# Reviewing an antibody Fv against an actinomycete DEAD/DEAH box helicase

The target was a DEAD/DEAH box helicase from Actinomycetes, possibly a single domain of it.

Target sequence: MVLAAADPANAYGAALPWPEPPEGAGHKPGRKAGSLVVLVDGDLTLYMERGGKTLLAWPTDPEDPSLRAAAEALANAARAGALGTVTVERTNGVSALTSPLGRALESAGFNATPRGLRLRA

Starting Fv: VH: QVQLQQSGPELVRPGVSVKISCKGSGYTFTKYEIHWVKQSHAKSLEWIGVFDPKEGDTNYNQKFKGRATMTVDKSSSTAYMELARLTSEDSAIYYCARVPPGLPYKKRDEYWGQGTSVTVSS VL: DIVLTQSPASLAVSLGQRATISCRASESIVRRGIEQLNWFQQKPGQPPKLLISAASTLQSGVPARFIGSGSGTDFSLNIHPVEEDDTAMYFCQQNYQYPLTFGGGTKLEIK

Here is the predicted structure of the unmutated complex.
Amino acid sequence: MVLAAADPANAYGAALPWPEPPEGAGHKPGRKAGSLVVLVDGDLTLYMERGGKTLLAWPTDPEDPSLRAAAEALANAARAGALGTVTVERTNGVSALTSPLGRALESAGFNATPRGLRLRA
Amino acid sequence: QVQLQQSGPELVRPGVSVKISCKGSGYTFTKYEIHWVKQSHAKSLEWIGVFDPKEGDTNYNQKFKGRATMTVDKSSSTAYMELARLTSEDSAIYYCARVPPGLPYKKRDEYWGQGTSVTVSS
Amino acid sequence: DIVLTQSPASLAVSLGQRATISCRASESIVRRGIEQLNWFQQKPGQPPKLLISAASTLQSGVPARFIGSGSGTDFSLNIHPVEEDDTAMYFCQQNYQYPLTFGGGTKLEIK
């Protein structure tokens, strides 16, 4: 489920604390305008900053099914036109092109470009 | 027939810039990336960067960032690489290459220009 | 940056024999099950020419006596039988991540 970070249906940063940012991320999640969360079975799985360039991903295991489910949800939202064109450049502070989330995004239909992983509306 | 025709040799003094052209023909220019590669006198190859003409996306080797500038002119199917503040270490042959977009891929439909010799002497 | 280490730096092989060139990457260069290692041949006065992509995929017009193999971090190019026309520099290159990098090269000479 893809929600605005400030959406009342998102409990994180309101009724629930934000989880600790993934190690090396360099920024924190927040209920900011233009930011999104991806929840899998109610669990915070991804946080996307406004503009879609930088993501936080809490699952670190490349084989985690929630990582794949979250990547597919994000891709579906982008294809549906809800996000416009999305280019993910960094995940957890490192290049998206070689990260575990990056692999999940490629499987969900994002294409590698010199700038990052892109999916068009 | 795919061809990449590069501009001719350059002899320049230290501290100036050089701009090398790479004209593509025989294919749809915007469907492929253009890569730039330096080959020094010692035969070593260094990747300078990539330009994707479709979206204007670039990626530069950090060693050349701030000195190398890649541009294209879509109307003439020509790529350019400008290298600034030249020193004798920049004396080399510079190649452009047409490379399929994206990673990963099994086949590569890759073509190289003939090279442009740049000599920096005082 | 991914470092590619080629060996040997120079190789002299008799006509008709086997030449083996190795390339070791400083980390795994496999993406979605595809080895991101390419082999180039460069004859004097010419640009590099792509021989093999994805560790083992032969390019169009390249003789079948060029055989690429390996996975993960260890790769090789075998040329058998070696012919006069094979006198050249050979480079491996990775296209797994930016910056793209090349091996230091191997000079092949025919005795």

The site combined a helical surface (L97, T98, R103, E106) with strands (A112, T113, R118) and loops (P114, R115, R120). Numbering is sequential along each chain. Binder residues are marked VH or VL, and unmarked residues are the target's.

At the start, CDR-H2 gathered around P114 and offered acidic side chains to the nearby arginines, while VL reached L97, E106 and P114. All structures and binding changes here came from a computational model, not from experiment.

## 1. VL R31->L

In our computational screen, VL R31->L was predicted to strengthen binding, and this mutant became the running best. The CDR-L1 arginine had formed a salt bridge with E106 and a hydrogen bond to the L97 backbone. Leucine simply packed against E106.

Elsewhere, VH L103 met A112, VH P104 met N111 and VL R32 met S107. VH D52 and VH D57 lost their packing on P114, and VH E55 its salt bridge with R120. The benefit may have come from this resettling of the loops.

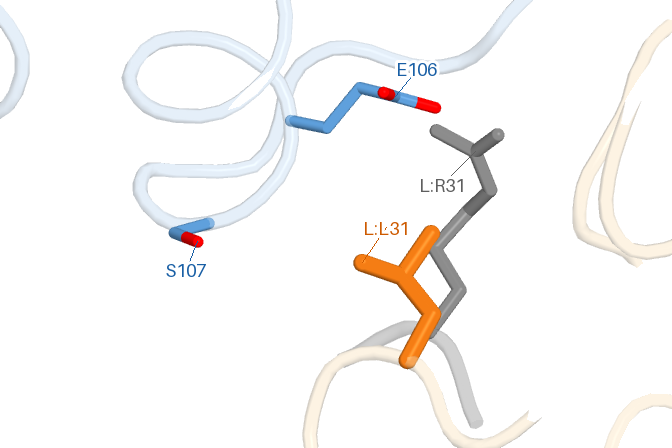
VL R31->L beside target E106 and S107, with the old side chain gray, the new one orange and target residues blue. Dashes in these pictures mark polar contacts in a single prediction; some don't hold up in repeat predictions, and the text doesn't count them.

## 2. VH N59->V, VH P104->W, VL R32->Y

The entry for VH N59->V, VH P104->W and VL R32->Y showed a strongly unfavorable predicted effect on binding. No reliable pose emerged. In the running best, VH N59 had lain against P114 and VH P104 against N111, while VL R32 hydrogen-bonded to N111 and the backbone of E106 and F110. Tyrosine could hardly have reproduced that network, but no swap was tested alone.

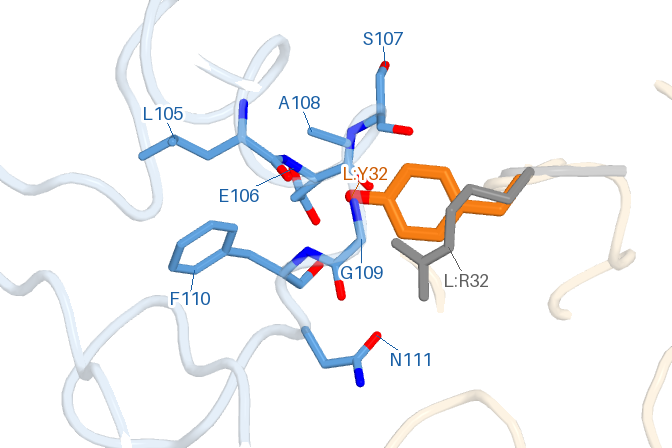
VL R32->Y beside the target stretch from L105 to N111.

## 3. VH D57->N, VH G102->I, VL L31->G

Predicted engagement of the target by the VH D57->N, VH G102->I and VL L31->G mutant waned sharply, leaving no dependable pose. Asparagine removed the charge that had paired VH D57 with R115. Glycine removed the side chain resting on E106, and isoleucine added bulk where VH G102 had grazed A112. Any of these could have contributed.

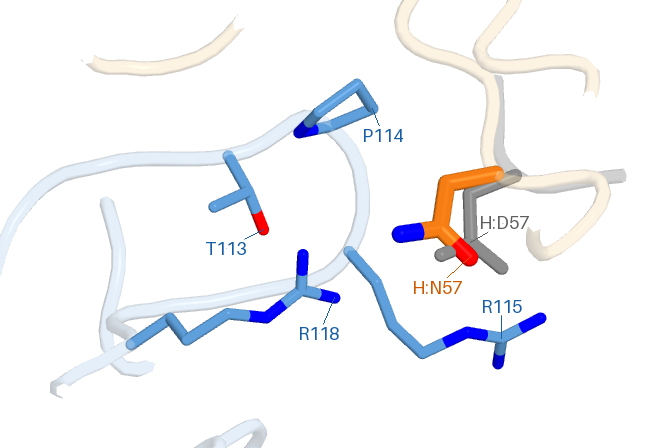
VH D57->N with target T113, P114, R115 and R118.

## 4. VH D52->V, VH P104->V, VL Y98->N

With VH D52->V, VH P104->V and VL Y98->N, predicted affinity fell steeply, and the Fv could not be placed with confidence. VH D52 had only brushed P114, and VH P104 had rested on N111. VL Y98 had covered T113 and P114, so trading its ring for a small amide was one plausible cause.

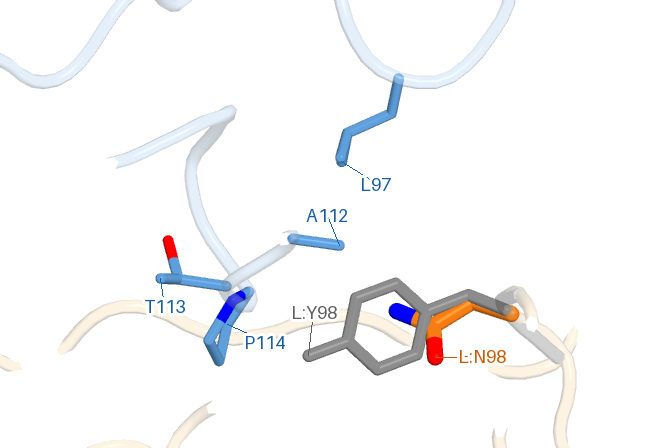
VL Y98->N with target L97, A112, T113 and P114.

## 5. VH E33->Y, VL Q97->E, VL L100->F

In our screen, VH E33->Y with VL Q97->E and VL L100->F was predicted to strengthen binding, and all three were carried forward. The CDR-H1 glutamate had scarcely reached P114. Tyrosine packed on it and hydrogen-bonded to the A112 backbone. In CDR-L3, VL E97 grazed T98 and VL F100 made no lasting contact.

The pose shifted, restoring the CDR-H2 contacts lost in the first mutant, while CDR-H3 loosened from A112 and N111 and VL L31 left E106. Aromatic rings stack well on proline, which made the tyrosine a likely, though unproven, contributor.

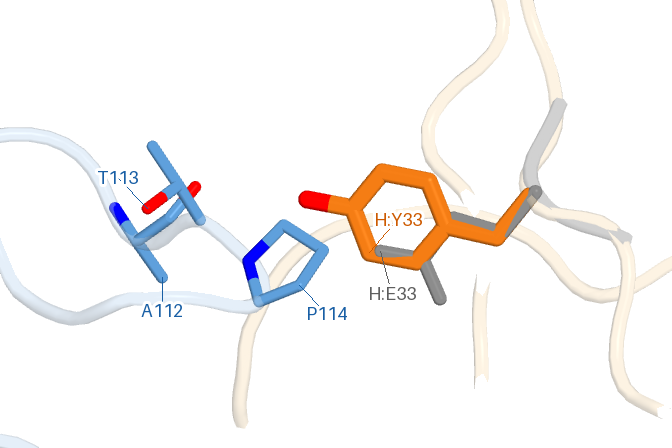
VH E33->Y with target A112, T113 and P114.

## 6. VH Y33->F, VL L31->R, VL E97->Q

The predicted effect of VH Y33->F, VL L31->R and VL E97->Q was strongly unfavorable. Phenylalanine kept the P114 packing but lacked the hydroxyl that had bonded to A112. VL Q97 packed on T98, and VL R31 left T98 to regain its E106 salt bridge.

As the pose shifted, VL R32 gained a bond to the E106 backbone but lost its hold on R103 and the backbone of the target's L97 and G102. The adjacent arginines may have competed for E106.

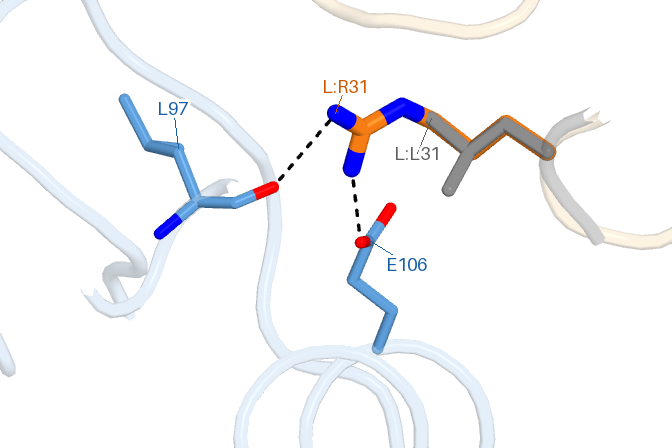
VL L31->R with target L97 and E106.

## 7. VH T58->M

Modelled engagement by the VH T58->M mutant persisted essentially unchanged, and the swap was not kept. Threonine and methionine both only skimmed P114 and R115, suggesting that this CDR-H2 side chain mattered little.

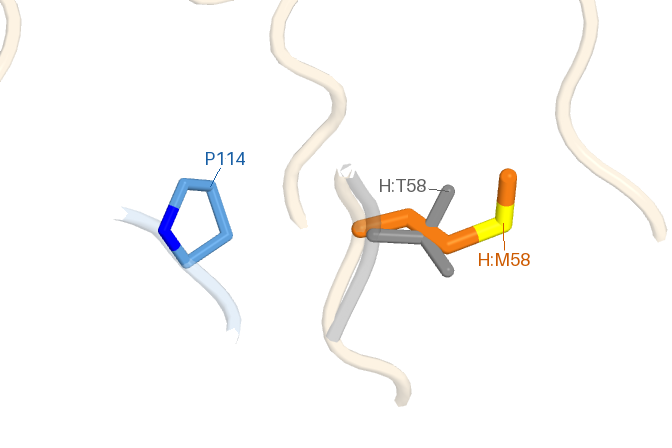
VH T58->M near target P114.

## 8. VH D57->I

With VH D57->I alone, predicted affinity fell sharply and no credible pose remained. In the running best, the aspartate had packed on P114 and R115 and formed salt bridges with R115 and R118. A branched hydrocarbon could not pair with those positive charges, which probably explained the loss.

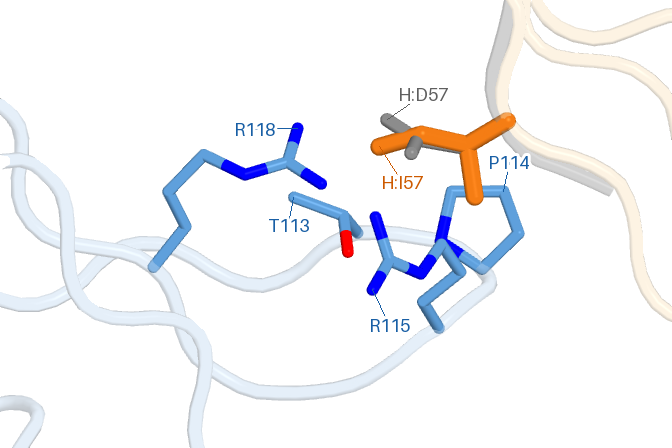
VH D57->I with target T113, P114, R115 and R118.

## 9. VL L31->A, VL R32->V, VL Y96->W

Our screen predicted that VL L31->A, VL R32->V and VL Y96->W would together weaken binding. Alanine still touched T98, while tryptophan packed on V94 and made a backbone hydrogen bond with T98. Valine reached P62 but gave up the arginine's E106 salt bridge, backbone bonds and R103 packing. New CDR-H3 packing on L97, E106 and A112 apparently did not compensate.

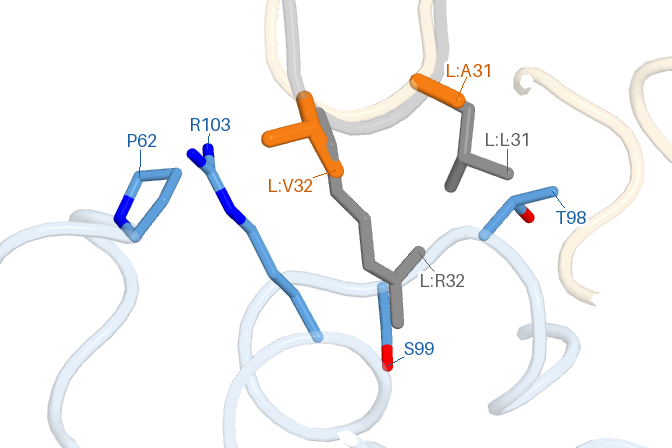
VL R32->V and VL L31->A with target P62, T98, S99 and R103.

## 10. VH D57->W

The entry for VH D57->W showed a strongly unfavorable predicted effect, with no trustworthy pose. Tryptophan can stack against arginine, but here it did not stand in for the salt bridges to R115 and R118. Since asparagine and isoleucine had also accompanied large losses, missing charge seemed a better explanation than bulk alone.

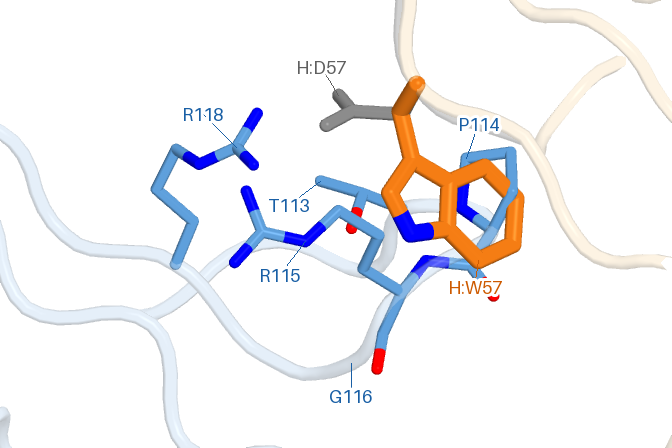
VH D57->W with target T113 through G116 and R118.

## 11. VH V50->M, VH D57->W, VL Y98->M

Computed engagement by the VH V50->M, VH D57->W and VL Y98->M mutant waned greatly, again without a settled pose. All three original residues had packed on P114, and VL Y98 also on L97. The tryptophan had caused such a loss by itself, so the methionines could not be judged.

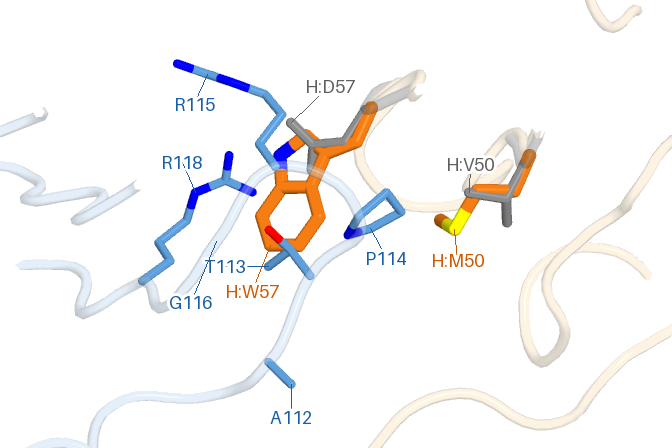
VH D57->W and VH V50->M with target A112 through G116 and R118.

## 12. VH Y33->W, VH D57->Y, VL L31->T

With VH Y33->W, VH D57->Y and VL L31->T, predicted affinity fell far below that of the running best. The Fv adopted a different pose. VH Y57 lay on L97 and T98, VL T31 moved over to R115 and R118, and VH W33 only brushed L97. Losing the aspartate may have released CDR-H2 from the arginine patch.

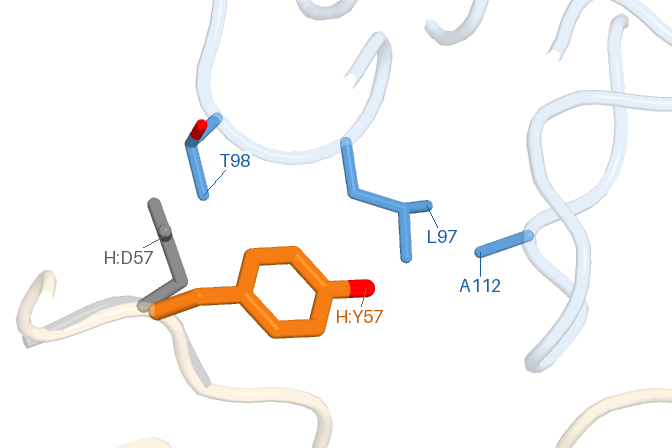
VH D57->Y with target L97, T98 and A112.

## 13. VH N59->T, VH L103->N, VL Y96->W

In our screen, VH N59->T, VH L103->N and VL Y96->W were predicted to weaken binding severely, and no convincing pose was found. VH N59 had packed on P114 and hydrogen-bonded to its backbone, which the shorter threonine might not reach. VH L103 had touched the target only lightly, and VL Y96 had rested on T98. The cause was not isolated.

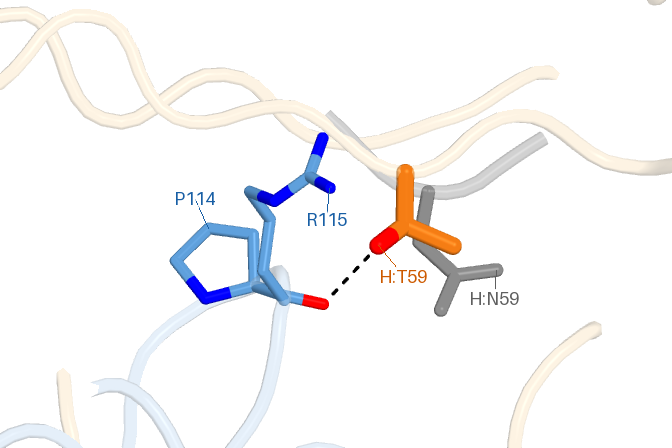
VH N59->T with target P114 and R115.

## 14. VH Y33->W, VH G102->Y, VH L103->S

The predicted effect of VH Y33->W, VH G102->Y and VH L103->S was favorable, making this mutant the running best. Tryptophan gave up the A112 hydrogen bond but spread across A112, T113 and P114. In CDR-H3, VH Y102 packed on L97, while VH S103 made no lasting contact. VL R32 lost its backbone bonds to the target's L97 and G102.

Broader aromatic packing probably outweighed these losses. Unlike in mutant 12, the tryptophan here had VH D57 in place alongside it.

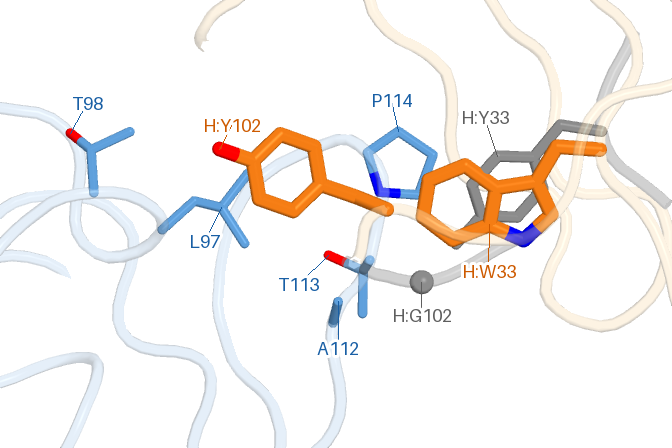
VH Y33->W and VH G102->Y with target L97, T98, A112, T113 and P114.

## The best design and what this target wants

Mutant 14 was the best overall, predicted to bind far better than the start through a confidently modelled interface. It carried VH W33, Y102 and S103 with VL L31, E97 and F100.

Final Fv: VH: QVQLQQSGPELVRPGVSVKISCKGSGYTFTKYWIHWVKQSHAKSLEWIGVFDPKEGDTNYNQKFKGRATMTVDKSSSTAYMELARLTSEDSAIYYCARVPPYSPYKKRDEYWGQGTSVTVSS VL: DIVLTQSPASLAVSLGQRATISCRASESIVLRGIEQLNWFQQKPGQPPKLLISAASTLQSGVPARFIGSGSGTDFSLNIHPVEEDDTAMYFCQQNYEYPFTFGGGTKLEIK

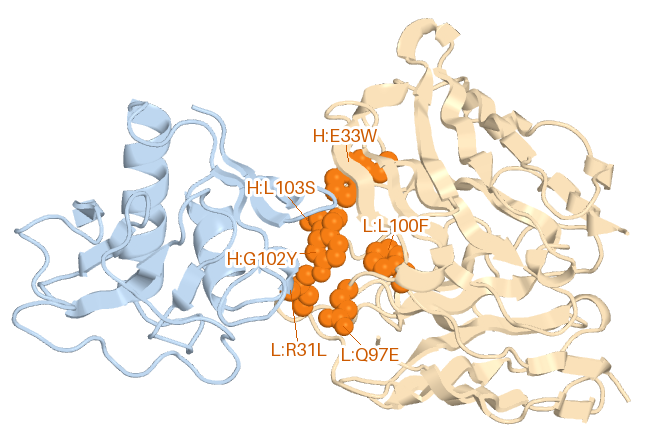
The final complex, with the target pale blue, the binder pale orange and side chains that differ from the start as orange spheres.

The predictions favored enclosing P114 with aromatic rings at VH 33 and VL 98, supported by VH V50, VH D52 and the backbone-bonding amide of VH N59. They favored acids facing the arginine patch, above all VH D57, which finally paired with R118 while VH E55 paired with R120. On the helical surface, they favored aromatic cover of L97 by VH Y102 and VL Y98, packing on T98 by VL L31 and VL Y96, and an arginine at VL 32 for E106.

They argued most clearly against uncharged residues at VH 57, and also against arginine at VL 31. Replacing VH N59, VL R32 or VL Y98 always accompanied predicted losses, though only in combination with other swaps.